Fitting a helical minibinder to a bacterial tRNA-specific adenosine deaminase

A surface crowded with acidic and basic side chains is an awkward place to bind. Water already solvates those charges well, so a partner has to compensate for any it covers. That is the problem at this largely helical site on a bacterial tRNA-specific adenosine deaminase. All structures and binding outcomes here are computed predictions, not laboratory measurements.

The target sequence is: MIPSTPDADAERFMAVALEEARQAAQRGEVPVGAVIVRHGEIIARAGNRKEEHRDPTAHAEVLAIREAAAACANWRLEDVELYVTLEPCVMCCGAIIAARIPRVYYACSDEKYGGISLFAMTADQRLNHQVDARRGLLEQRCRQLLEAFFSTRRAEHHPLPYIHTGP

The starting binder, 89 residues long, is: GERERRRRIRRQLNEFLTIMEKLEIITLERMSQNEEGSEEYERLREIYREIVQNISLAEPLLMEIADNAEEIIERIIRAIRRVIRRLFQ

Predicted structure:
């Protein structure tokens, strides 16, 4: 059932999410990328497009979820994994829960805006679905991209995600 | 002028970073097909480190073009050729 090592497969999917994140940075967007995997295949991928779409909800996760739901012809994404370069915010945690996604990998924590850091949303038993959320996959690569992006934009008064730099 | 130089360099950096990211994904895929600790796995892991190191060199330039950007682009082109040779030959 598992023809390869789990770490290298998961790293490959996060590397594709990183490709989306870098392309988002090129567009002047916050560099967040997401991929959704079903049965070992990427079925959706997106980067942040809030500025381009003039849409405050056009986060990488939401766009990837919409694409995956269309690809599956189903709003229930119960057999997928989501890979995202930065911890999902409160809104995106809600979207992940609404889509019934069972597992999310994220690279970097977001202590200021992340729904997991702030509210433990993926594990809250009061909600009608819980998510196995795993942190740290390709964390250093993702942190490097975020730091490069925000180091050039400090004087422009753009909101900055809080990046937890510790273990 | 300088505006045209920055646009050309940014396009080149984007093209070469895209190639390096594709090579990163190929390398990780091949690593997943080999047992951790095997000779082939360790060879691929070394190639992977070279890819990441060159991405690390280039990514800051995409955000802010430096005076030495052309020199760095030439280094990246050579790294791409070397990685391709090591992966496919």
């Amino acid at each position: 059932m598992i023809p390869s090592t789990p770490d290298a497969d998961a790293e490959r999917f996060m590397a594709v999410a990183l490709e989306e994140a870098r392309q988002a940075a090129q567009r002047g967007e916050v560099p967040v990328g997401a991929v959704i995997v079903r049965h070992g295949e990427i079925i959706a991928r997106a980067g942040n497009r809030k500025e381009e779409h003039r849409d405050p909800t056009a986060h990488a996760e939401v766009l990837a979820i919409r694409e995956a739901a269309a690809a599956c012809a189903n709003w229930r994404l119960e057999d997928v994994e989501l890979y995202v370069t930065l911890e999902p915010c409160v809104m995106c945690c809600g979207a992940i829960i609404a889509a019934r996604i069972p597992r999310v990998y994220y690279a970097c924590s977001d202590e200021k805006y992340g729904g997991i850091s702030l509210f433990a949303m993926t594990a809250d038993q009061r909600l009608n679905h819980q998510v196995d959320a795993r942190r740290g996959l390709l964390e250093q690569r993702c942190r490097q991209l975020l730091e490069a992006f925000f180091s050039t934009r400090r004087a422009e008064h753009h909101p900055l995600p809080y990046i937890h730099t510790g273990p | 002028g300088e505006r045209e130089r920055r646009r050309r360099i940014r396009r080149q950096l984007n093209e070469f970073l895209t190639i390096m990211e594709k090579l990163e994904i190929i390398t990780l895929e091949r690593m997943s097909q080999n047992e951790e600790g095997s000779e082939e796995y360790e060879r691929l892991r070394e190639i992977y480190r070279e890819i990441v190191q060159n991405i690390s060199l280039a990514e800051p330039l995409l955000m802010e073009i430096a005076d030495n950007a052309e020199e760095i682009i030439e280094r990246i082109i050579r790294a791409i050729r070397r990685v391709i040779r090591r992966l496919f030959q």

Every edit is made to the binder, and each design is built from and compared with the best so far, the incumbent.

Glu29Lys reverses a charge on the binder's first helix, where the glutamate rests against target Arg12. Is predicted binding stronger or weaker? Weaker. The design has no reliable placement on the target, though repulsion between lysine and arginine is a plausible cause.

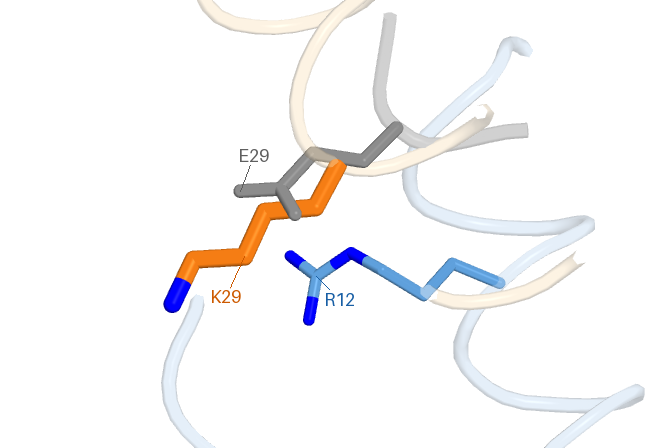
Glu29Lys beside target Arg12, with the old side chain in gray, the new one in orange and the target in blue. The close-ups each come from a single predicted structure, whose polar contacts are dashed; only those that persist from model to model count as bonds in the text.

Glu24Thr/Val52Ala changes two neighbours of target Arg141: the glutamate forms a salt bridge with it, and the valine leans on it from the second helix. Is the pair predicted to be beneficial? No, it is detrimental. No trustworthy pose emerges, perhaps because the smaller, neutral replacements leave that arginine poorly supported.

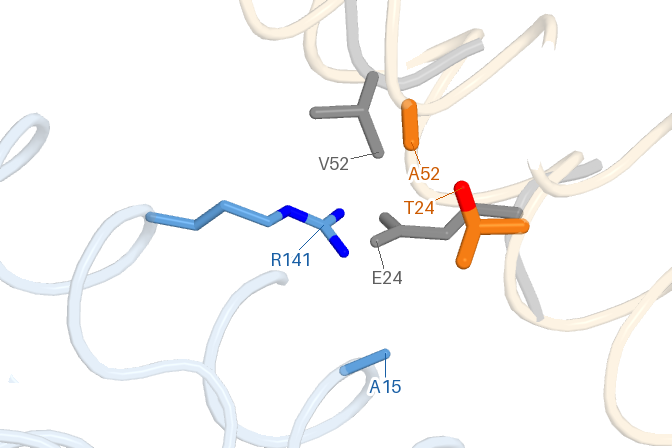
Glu24Thr/Val52Ala with target Ala15 and Arg141.

Glu21Asp/Glu24Asp shortens two acids. Binder Glu21 pairs with target Arg22 while lying against target Glu19, and binder Glu24 pairs with target Arg141. Does shortening them improve or spoil modelled binding? It spoils it. The complex becomes uncertain, suggesting that reach matters as well as charge at one or both positions.

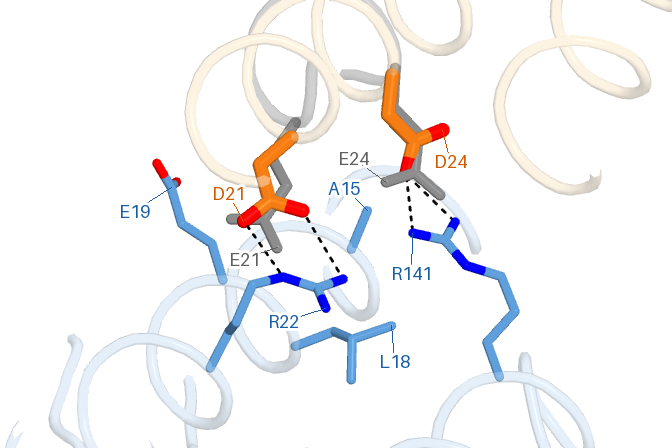
Glu21Asp/Glu24Asp with target Glu19, Arg22 and Arg141.

Arg10Leu/Leu28Val replaces an arginine with no steady target contact and a leucine that lies against target Glu11 and Arg12. Is the binder expected to attach better? No, less well. There is no dependable pose to inspect. Valine may be too short and less suited to a helix, but the edits cannot be separated.

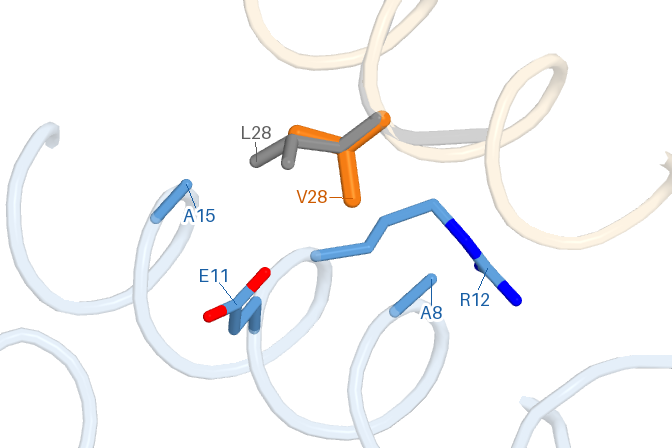
Leu28Val laid onto the incumbent's pose, near target Glu11 and Arg12.

Glu36Lys/Leu62Met alters a loop residue with no steady partner and a leucine touching target Arg22 and Gln26. Is predicted binding worse than the incumbent's? No, it is better, and both edits carry forward. The lysine forms a salt bridge with target Asp7, while the methionine stays against target Gln26. The added charge pair is a likely contributor, although neither edit is tested alone.

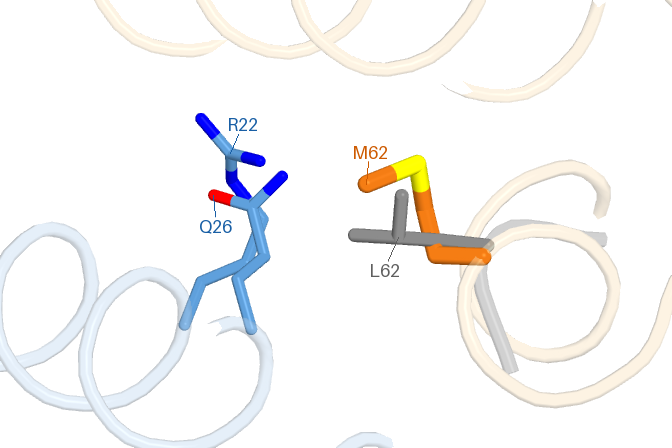
Leu62Met with target Arg22 and Gln26.

Glu21Gln/Glu59Ser neutralizes two acids that both pair with target Arg141 in this incumbent. The first also contacts target Glu19 and Arg22, and the second target Leu145. Is computed binding stronger or weaker? Far weaker, with no convincing pose. Losing the charge at binder position 21 may hurt, as may losing bulk at 59.

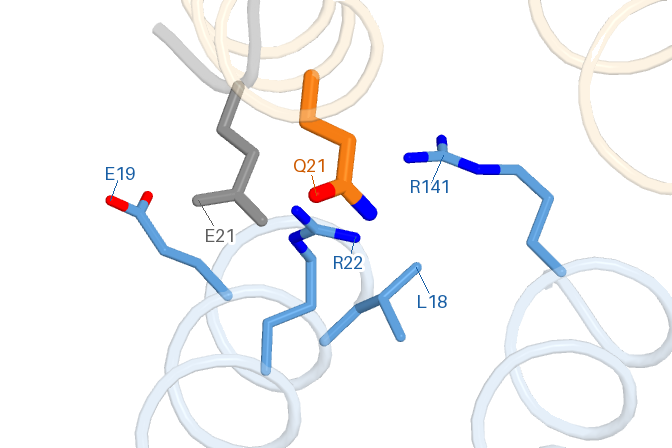
Glu21Gln with target Glu19, Arg22 and Arg141.

Thr18Asp/Glu21Phe replaces a threonine hydrogen-bonded to target Arg22 and the glutamate bridging target Arg22 and Arg141. Does this benefit predicted binding? No, it harms it. The aspartate pairs with target Arg22 but sits near the like charge of Glu19, while the ring lies against target Leu18, Glu19 and Arg22. The new contacts may not repay that repulsion and the lost salt bridges.

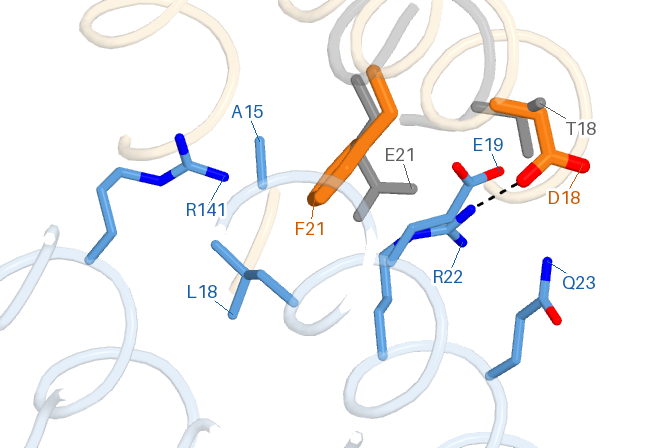
Thr18Asp/Glu21Phe with target Leu18, Glu19, Arg22 and Arg141.

Glu59Leu puts a hydrocarbon side chain on the second helix, where the acid pairs with target Arg141 and touches Leu145. Does it improve or spoil predicted binding? It improves it greatly, and the edit is kept. The leucine nestles against target Arg22, Gln144 and Leu145. Elsewhere, binder Asn14 gains contact with target Gln26, and binder Glu21 loses its bridge to target Arg141. This spot seems to reward nonpolar packing over charge, probably because leucine is cheaper to remove from water.

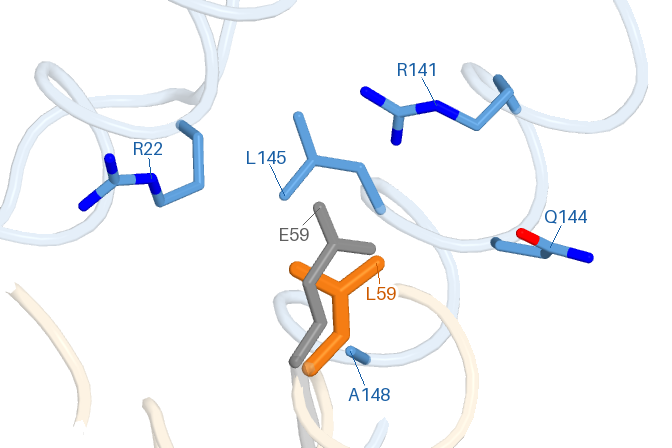
Glu59Leu with target Arg22, Arg141, Gln144 and Leu145.

Tyr48Arg/Pro60Gln changes a tyrosine that grazes target Leu138 and Arg141 and a proline that brushes target Ala148. Is the binder expected to attach better? Yes, and this becomes the incumbent. The arginine pairs with target Glu11, despite nearby Arg141, and the glutamine meets target Ile163. The binder shifts, gaining contacts with target Gln144, Glu147 and Ala148 while giving up some packing at Ala8, Ala15 and Arg141. The new salt bridge could help, as could removing proline from a helix.

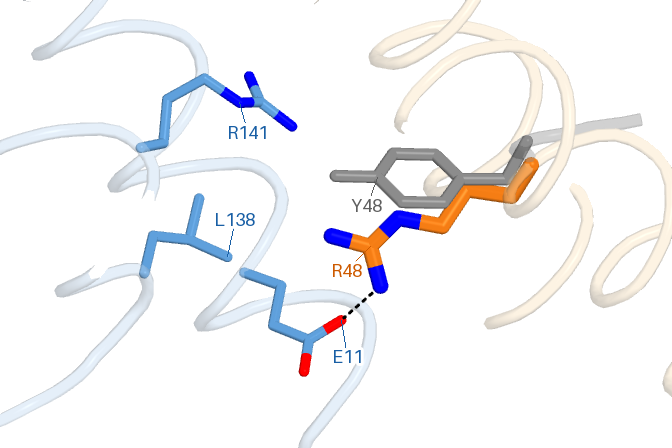
Tyr48Arg with target Glu11, Leu138 and Arg141.

Arg10Asp/Val52Arg replaces residues that now only skim target Thr152 and Arg141, respectively. Is modelled binding worse than the incumbent's? Yes, far worse. The aspartate finds no steady partner, and the new arginine sits close to target Arg141. Repulsion there may outweigh a backbone hydrogen bond gained between binder Ser56 and target Gln144.

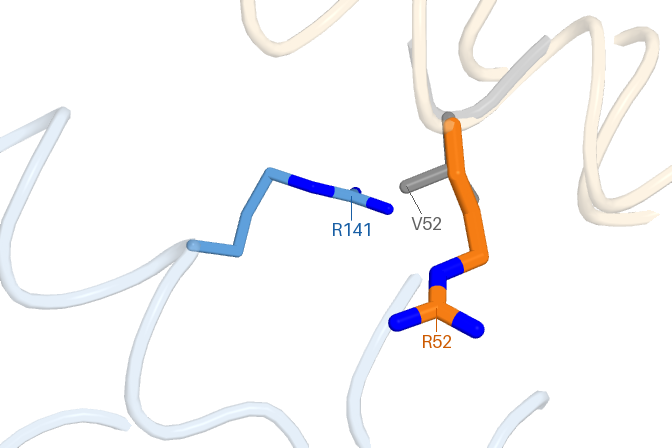
Val52Arg with target Arg141.

Glu24Tyr/Ala66Ile swaps out the acid paired with target Arg141 and a loop alanine in faint contact with target Tyr162. Is predicted binding stronger or weaker? Much weaker. The tyrosine lies against target Ala15, Leu138 and Arg141, while the isoleucine makes no lasting contact. Binder Arg48 is no longer close to target Arg141, but neither that relief nor the ring seems to make up for the salt bridge.

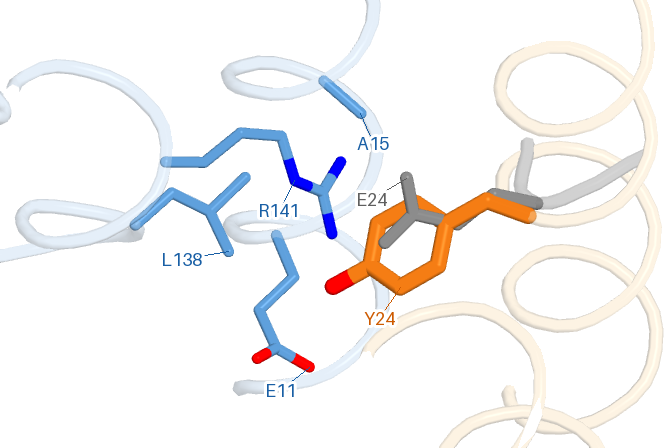
Glu24Tyr with target Ala15, Leu138 and Arg141.

Leu17Lys adds a positive charge where the leucine rests on target Arg22. Is that predicted to be beneficial? No, it is highly detrimental. The binder can no longer be placed with confidence, probably because a nonpolar support for the arginine has become a repelling neighbour.

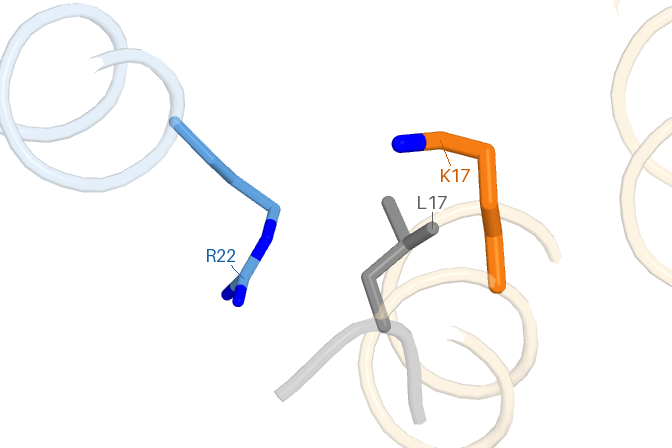
Leu17Lys with target Arg22.

Arg48Leu/Glu64Asn replaces the arginine paired with target Glu11 and a loop glutamate lying against target Leu160. Does this improve or spoil computed binding? It spoils it badly. The leucine hardly reaches target Glu11, the asparagine has no steady contact, and the pose shifts, with binder Glu21 no longer resting on target Glu19. Either edit could be responsible.

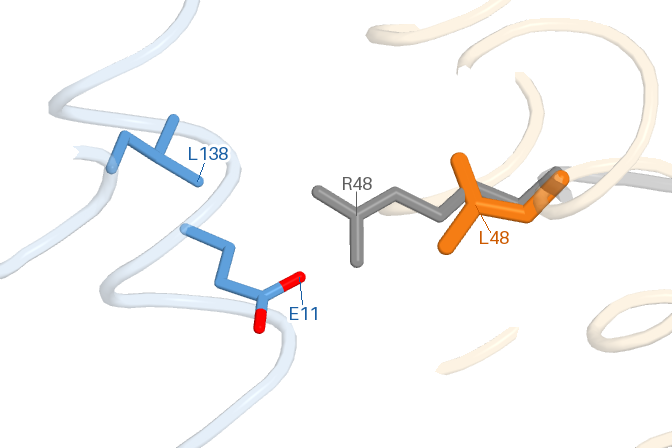
Arg48Leu with target Glu11 and Leu138.

Ala66Leu/Ile72His changes the alanine grazing target Tyr162 and a third-helix isoleucine touching target Thr165. Is the binder expected to attach better? No, about as before, so the incumbent stays. Neither new residue holds a target contact, which suggests that the old contacts contribute little.

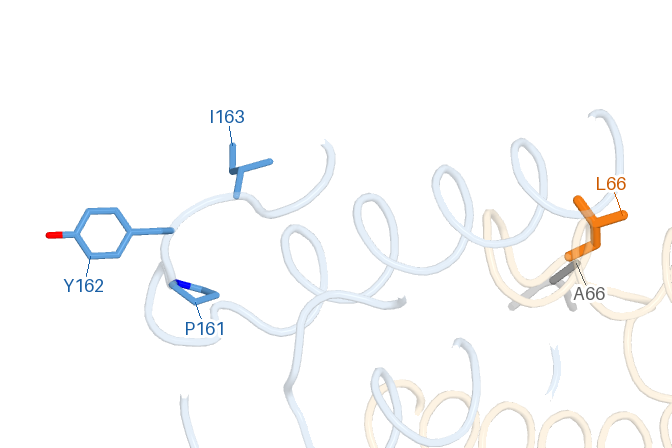
Ala66Leu with target Pro161, Tyr162 and Ile163.

Glu24Asp/Ile55Met makes conservative changes to the acid paired with target Arg141 and an isoleucine lying against it. Is predicted binding worse than the incumbent's? Yes, much worse. Both the salt bridge and the packing persist, so the contacts do not explain the drop.

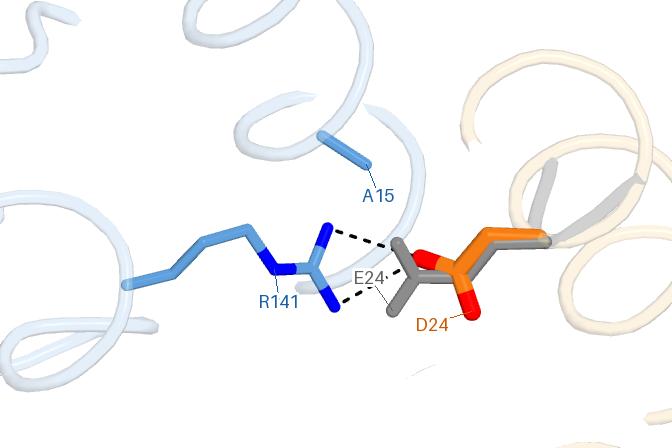
Glu24Asp with target Ala15 and Arg141.

Thr18Trp/Leu28Gly enlarges the residue hydrogen-bonded to target Arg22 and removes the side chain resting on target Glu11 and Arg12. Is modelled binding stronger or weaker? Far weaker, and no reliable complex results. Tryptophan may crowd the site, while glycine may cost both packing and helix stability.

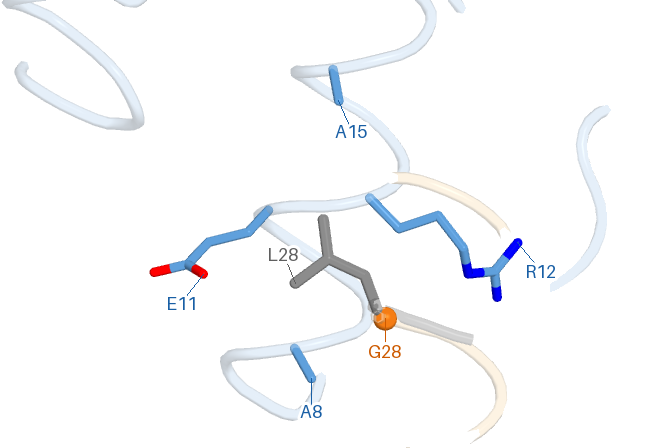
Leu28Gly laid onto the incumbent's pose, near target Glu11 and Arg12.

The best design overall carries Glu36Lys/Tyr48Arg/Glu59Leu/Pro60Gln/Leu62Met and is predicted to bind far better than the start, with a confidently modelled interface.

Its sequence is: GERERRRRIRRQLNEFLTIMEKLEIITLERMSQNEKGSEEYERLREIRREIVQNISLALQLMMEIADNAEEIIERIIRAIRRVIRRLFQ

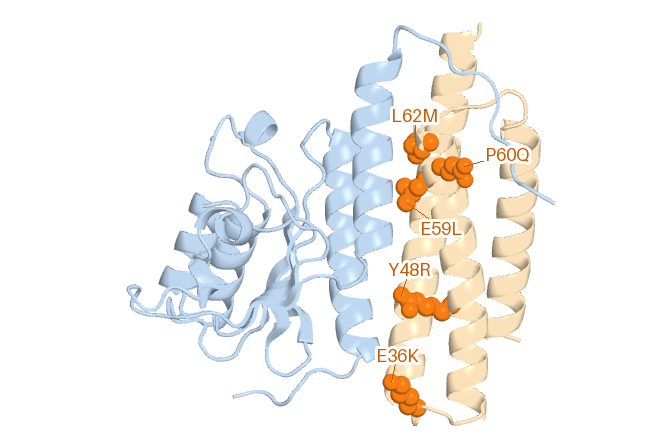
The whole final complex, with the target in pale blue, the binder in pale orange and side chains that differ from the start as orange spheres.

The predictions favor a binder that combines nonpolar packing with well-placed charges. The clearest evidence comes from single edits: leucine suits binder position 59, against target Gln144 and Leu145, and position 17, against target Arg22. Paired edits point less directly to full-length glutamates at binder positions 21 and 24 for target Arg22 and Arg141, a small hydrogen-bonding threonine at 18, and leucine at 28. Glutamate is preferred to lysine at binder position 29, beside target Arg12. Binder Lys36 and Arg48 answer target Asp7 and Glu11, though they share credit with binder Met62 and Gln60, which end up against target Ala148 and Ile163.

The predictions disfavor designs that put positive charges at binder positions 17, 29 or 52, shorten or neutralize the acids at 21 and 24, or trim the leucine at 28. Designs with aromatic rings in place of those acids also fare worse despite their new packing, while binder positions 66 and 72 appear to carry little of the interface.